Mutating a helical minibinder against a DUF4351 domain-containing protein

The surface this binder covers is a patch of helices on a DUF4351 domain-containing protein from Gammaproteobacteria. It has a largely hydrophobic middle, with arginines and acidic residues around the edges. The binder is a 69-residue minibinder that reaches it mainly through its first and third helices. Every structure and binding effect described here comes from computation rather than measurement.

Target sequence: MEASDNVFALVVMAQIRAKVTDDAETLKRWKFRLMRLMYERGYERALIVELFRLIDWMIRLPEELEAEFRRELYAYEEQYQMPYVTTVERAGIEKGKIVGMQQGEATILMMQLEEKFGSDSLAAHRERIVAADPEELLQWSKRILTAETPETVFH

Starting binder: NSPEEERERRNRLARALAFLSADLYMEDGTPEERRELRALMRAVRENPDDEEAKMRLLRALQRIGERMQ

The two are predicted to dock like this:
């Protein structure tokens, strides 16, 4: 019943993965044809993104061919003004960069707090700095430049 | 998401993938194979709970895929 749908999906995935044993250039061409067919069938954006993630997970190419595949896919989406996958992947890269900047900012703030007010002050406020959101970190980073006490940084 | 909603999403995804595979095989298939796949896809689409129809489609995809190897 519900297990039969899972078996159906597993068998289809196994069929697709069986193609992986051929040469990598043929497999890359096959992977791209699957993507093109998704757009030609007119699936909605959300489904296309989900299908891409599944197809990409199932069909692994050598690193060089993966780069070529993605370059071709993004160009295809841009040409036909359907940047569904392109937009999601670029957003994921930008999100990772933002998180890294937050970790760096928190680290710098902790160093400044320890240098300016001592190790006890850092210990007292470390957890709140580590847990802070971007707006809080920015606000505190500005305040510490002129703060006379640790308390004036965090209020 | 509820367990029922997740199951429904997985089923929708699985059916879409199966139909894409059939489309891909039809591009390279013989006229007979394309006619067969088209009929099998229709049968699954019209009666999604028909397990035998799903298995017939899967067997056809496997047979045709092996021929193309």
């Amino acid at each position: 019943m519900e297990a039969s749908d899972n078996v159906f999906a597993l068998v289809v995935m196994a069929q697709i993965r069986a193609k992986v044993t051929d040469d990598a250039e043929t497999l890359k061409r096959w992977k791209f044809r699957l993507m093109r067919l998704m757009y030609e069938r007119g699936y909605e954006r959300a489904l296309i993104v989900e299908l891409f993630r599944l197809i990409d997970w199932m069909i692994r190419l050598p690193e060089e061919l993966e780069a070529e595949f993605r370059r071709e896919l993004y160009a295809y989406e841009e040409q036909y003004q359907m940047p569904y996958v392109t937009t999601v992947e670029r957003a994921g890269i930008e999100k990772g960069k933002i998180v890294g900047m937050q970790q760096g900012e928190a680290t710098i703030l902790m160093m400044q707090l320890e240098e300016k007010f001592g190790s006890d002050s850092l210990a007292a406020h470390r957890e709140r700095i580590v847990a802070a959101d971007p707006e809080e970190l920015l606000q505190w980073s500005k305040r510490i430049l002129t703060a006379e006490t640790p308390e004036t940084v965090f209020h | 998401n509820s367990p029922e909603e997740e199951r429904e999403r997985r089923n929708r995804l699985a059916r879409a993938l199966a139909f894409l595979s059939a489309d891909l095989y039809m591009e390279d298939g013989t006229p007979e194979e394309r006619r067969e796949l088209r009929a099998l896809m229709r049968a699954v689409r019209e009666n999604p709970d028909d397990e035998e129809a799903k298995m017939r489609l899967l067997r056809a995809l496997q047979r045709i895929g092996e021929r193309m190897q």

At the outset, binder helix 1 lays L13, L17, L20 and L24 along the hydrophobic stretch, while its D23, E27 and D28 pair with target arginines. Helix 3 rests against target F8 and V11. Each candidate is built on the running best and compared with it, and mutations always refer to the binder.

With A14P/L61Y, predicted binding to the target gets worse. Binder A14, in helix 1, only grazes target D5, F8 and A9, and L61, in helix 3, grazes target Q15. The candidate has no reliable pose to inspect. Proline lacks the backbone NH a helix needs, which makes it a suspect, but the bulky tyrosine could also be responsible.

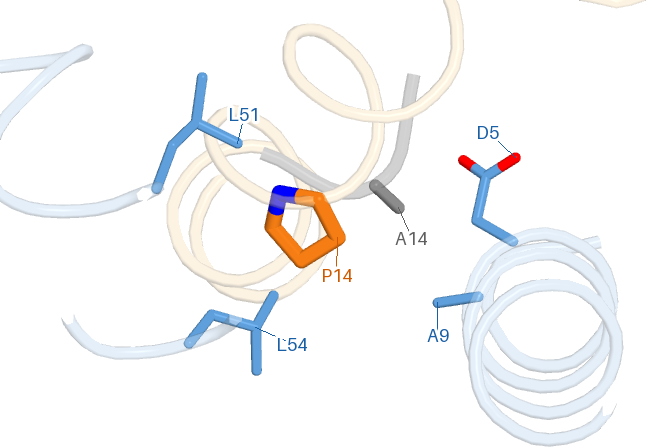
A14P laid onto the earlier pose near target D5, A9, L51 and L54, with the old side chain gray, the new one orange and target residues blue. Only one of the repeated predictions is pictured each time, with dashes for its possible hydrogen bonds; some don't hold up in repeat predictions, and the text doesn't count them.

Upon R7K, the complex is predicted to form about as readily. Early in helix 1, lysine keeps the salt bridge that arginine makes with target E2 and adds some packing there. Either positive side chain seems to serve, and R7 stays.

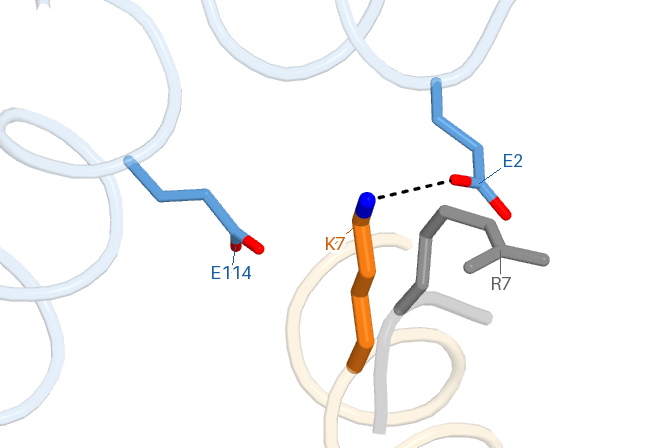
R7K beside target E2 and E114, with the old binder laid onto the new pose.

E27Y/M68L comes out as affinity-reducing in the prediction. Binder E27, late in helix 1, forms salt bridges with target R33 and R36 and lies against L37, whereas M68, in helix 3, hardly reaches target K19. No dependable pose emerges. Losing the charge is a plausible cause, though this pair cannot isolate it.

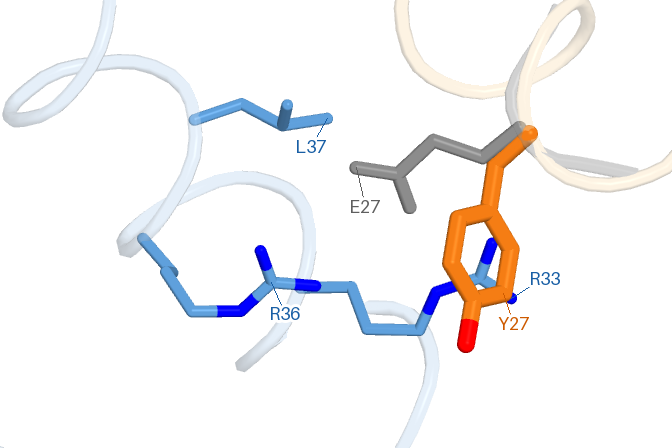
E27Y laid onto the earlier pose by target R33, R36 and L37.

In terms of predicted binding, E51D is neither a gain nor a loss. The shorter acid in helix 3 gives up a hydrogen bond to target S4 and touches A3 instead. That bond appears dispensable, but the running best keeps E51.

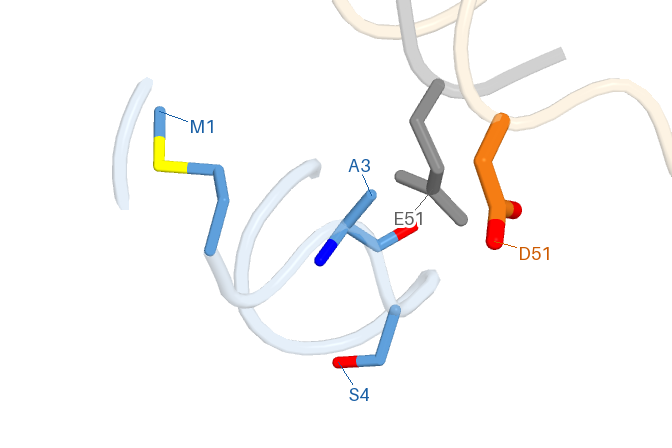
E51D near target M1, A3 and S4.

Predicted affinity for L24F is essentially unaltered. Binder L24, in helix 1, nestles among target W30, R33, L34 and L37. Phenylalanine keeps those partners, reaches target K19 and adds a backbone hydrogen bond with R33. However, binder L17 loses target V12, and binder L20 loses target Y43 and L51. The ring may gain locally what it costs its neighbours, and leucine stays.

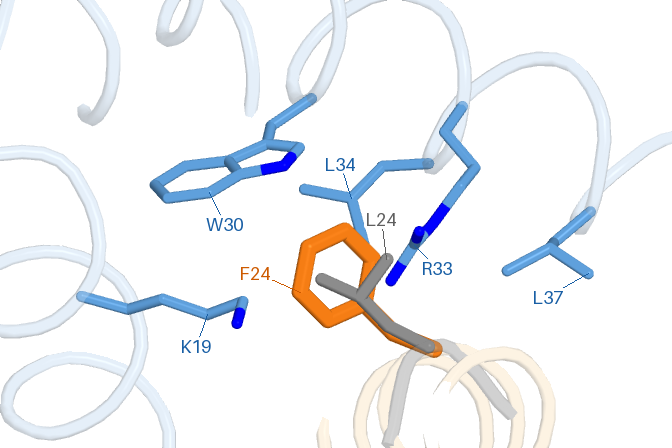
L24F among target K19, W30, R33, L34 and L37, with the old binder laid onto the new pose.

Now, when it comes to K54M/Q69R, modelled binding gets worse. Binder K54, in helix 3, pairs with target D5 and leans on F8, while the terminal Q69 skims target A18 and K19. Methionine cannot form that salt bridge, and arginine puts a positive charge near a lysine. With the pose uncertain, either could matter.

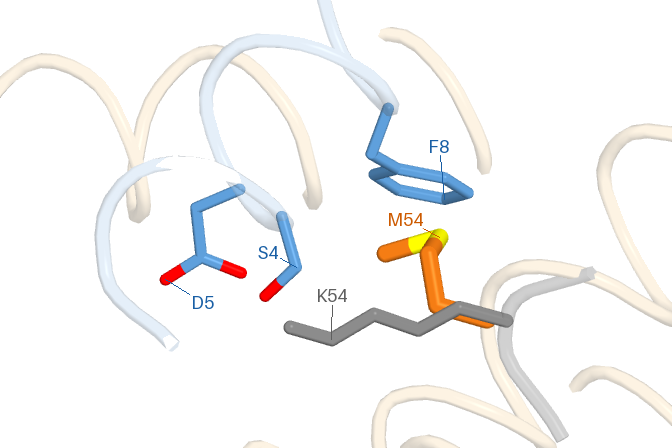
K54M laid onto the earlier pose near target S4, D5 and F8.

Upon A16M, the complex is expected to form less readily. This helix 1 alanine sits against target Y43 and L51, and the methionine version finds no convincing pose. There is probably too little room for a long side chain, even a hydrophobic one.

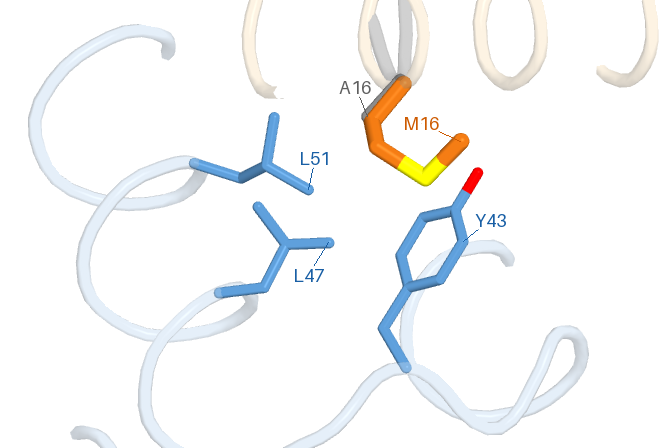
A16M laid onto the earlier pose by target Y43, L47 and L51.

M41Q is predicted to enhance affinity, and it becomes the running best. Both side chains at this helix 2 position only brush target R41. Elsewhere, binder L61 gains a backbone hydrogen bond with target Q15. Glutamine may suit a charged edge better, but the local contacts do not explain the gain.

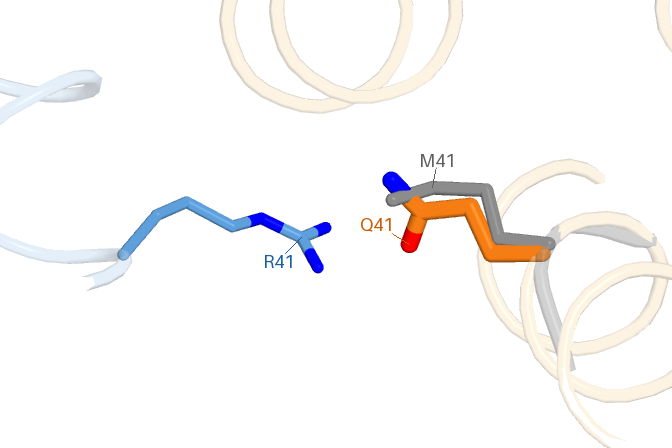
M41Q near target R41, with the old binder laid onto the new pose.

For predicted binding, E27G is a step backward from the running best. The glutamate packs against target R33 and L37 and forms salt bridges with R33 and R36, while glycine holds no lasting contact. Glycine also tends to loosen helices. Together with the earlier tyrosine candidate, this suggests that an acid belongs opposite these arginines.

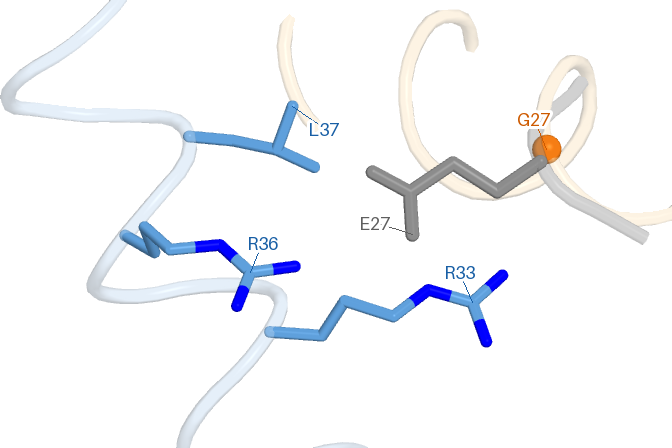
E27G facing target R33, R36 and L37.

D28L/L61M leaves computed affinity about where it was. At the end of helix 1, position 28 trades its salt bridge with target R33 for packing on W30. Position 61 loses its backbone hydrogen bond and barely meets target Q15. Binder E27 also lets go of target R36 and L37, while binder M68 reaches target W30 and binder R7 pairs with target E114. Gains and losses may cancel, and neither mutation is kept.

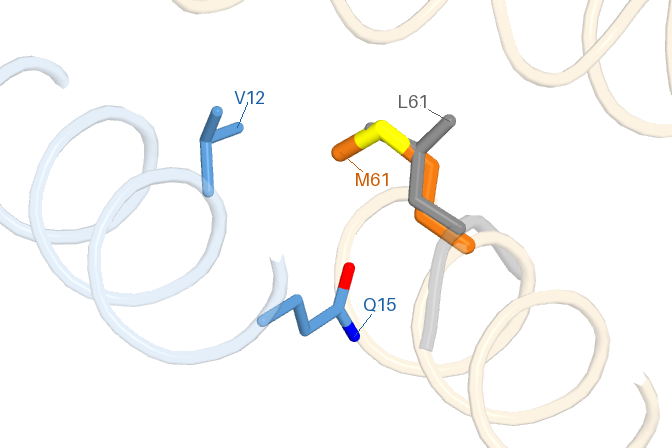
L61M near target V12 and Q15.

With A14M/L58V, predicted binding gets better, and both mutations join Q41 in the running best. In helix 1, A14 touches target A9, whereas methionine reaches target I108 and M111. In helix 3, the smaller valine shifts position 58 from target F8 and V11 to V7 and V11. Binder L61 and Q62 lose their contacts with target Q15. A better hydrophobic fit is a reasonable reading, but the credit cannot be divided.

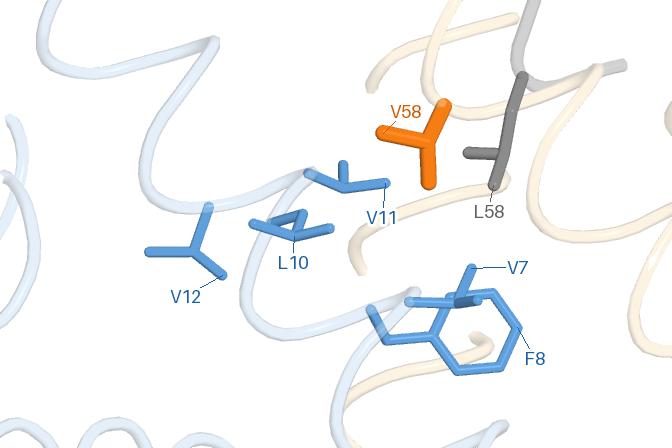
L58V among target V7, F8, L10, V11 and V12.

Upon L61I, the modelled complex forms less readily. Leucine now grazes target V11, and isoleucine grazes Q15 instead. Along the same helix, binder K54 loses target S4 and binder V58 loses target V7. Branching close to the backbone may shift how helix 3 sits, so a lightly touching position can still matter.

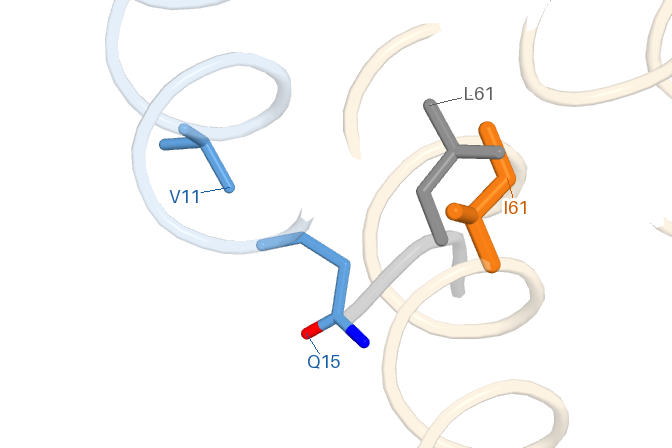
L61I near target V11 and Q15.

The prediction marks F19M/V44L as affinity-reducing. Position 19, in helix 1, stays marginal beside target R41, with methionine also skimming Y43. Position 44, in helix 2, scarcely reaches target F8 either way. Binder A16 and L17 gain packing on target L47 and L51, respectively, but binder E27 loses target R36 and L37, and binder D28 loses its bridge to target R33. Similar losses were tolerated with D28L/L61M, so they are at most a partial explanation.

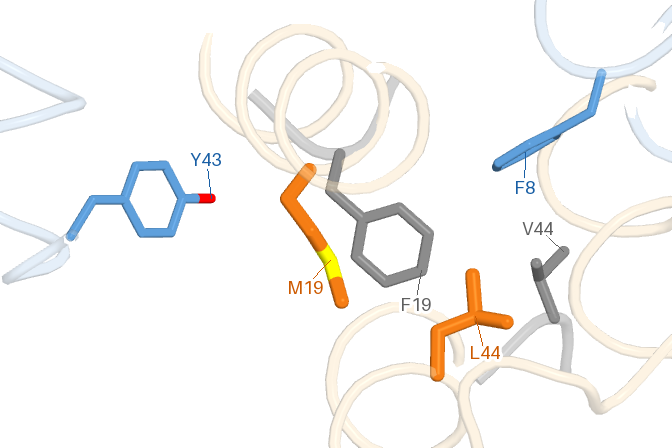
F19M/V44L with target F8 and Y43.

In terms of expected binding, R15A/L24N falls behind the running best. Position 15, in helix 1, touches target F8 before and after. Asparagine at 24 keeps leucine's neighbours and adds hydrogen bonds to target R33 and the W30 backbone, but binder E27 loses target R33 and L37. Those new bonds may not repay the cost of burying a polar group, although R15A could contribute too.

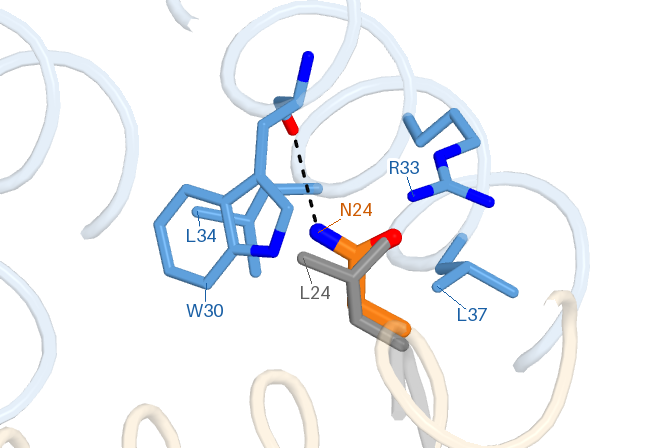
L24N among target W30, R33, L34 and L37.

Predicted affinity for L20R/L24A is severely compromised. Binder L20, midway along helix 1, lies against target L37, M38, Y43 and L51, and L24 fills the neighbouring site by target W30 and L34. No trustworthy pose remains. Pushing a charge into one hydrophobic site while largely emptying the next probably undermines the core, though the two effects cannot be separated.

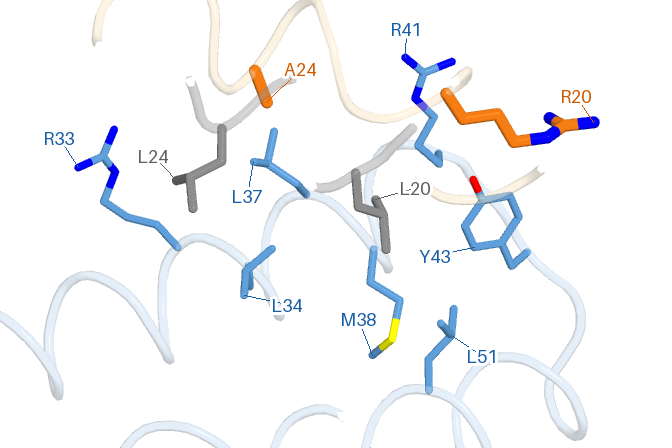
L20R/L24A laid onto the earlier pose among target R33, L34, L37, M38, R41, Y43 and L51.

Now, when it comes to S21I/R59M, predicted binding gets far better, and both mutations are kept. Binder S21, in helix 1, has no persistent target contact, whereas isoleucine packs against target V12 and Q15. Position 59, in helix 3, stays off the target either way. Binder Y25 gains a hydrogen bond to target Q15, binder D23 settles against target R41, and binder L17 swaps target M58 for I55. Binder A16 and L20 lose target Y43 and L51, respectively. Isoleucine filling unused space is the likelier explanation, but it is never tested alone.

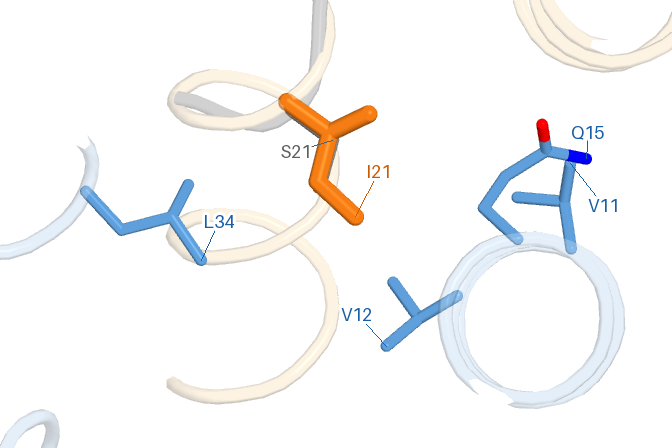
S21I near target V11, V12, Q15 and L34.

The best design overall carries A14M/S21I/M41Q/L58V/R59M. It is predicted to bind far better than the start, with a confidently modelled interface. In this model, binder M14 lies against target F8, A9 and L54, so its earlier reach to I108 and M111 is not a fixed feature.

Final binder: NSPEEERERRNRLMRALAFLIADLYMEDGTPEERRELRALQRAVRENPDDEEAKMRLVMALQRIGERMQ

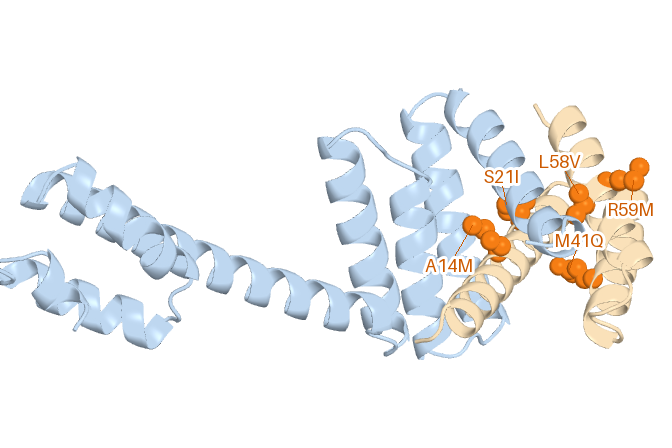
The whole final complex, with the target pale blue, the binder pale orange and the side chains that differ from the start as orange spheres.

For this target, the predictions favor a continuous hydrophobic face on binder helix 1, built from L13, M14, L17, L20, I21 and L24. Position 16 should stay small, and position 24 accepts leucine or phenylalanine. On helix 3, they favor compact hydrophobic packing from V58 against target V7, F8 and V11, with leucine over isoleucine at 61. At the rim, they favor an acid at 27 facing target R33 and R36, and the best model also pairs binder D23 with target R41 and binder R9 with target E50. Glutamine is preferred to methionine at 41, while positions 7, 28 and 51 look more forgiving. Avoid bulk at 16 and removal of the acid at 27. On the weaker evidence of paired mutations, also avoid proline within helix 1 and charged, polar or undersized side chains at 20 and 24.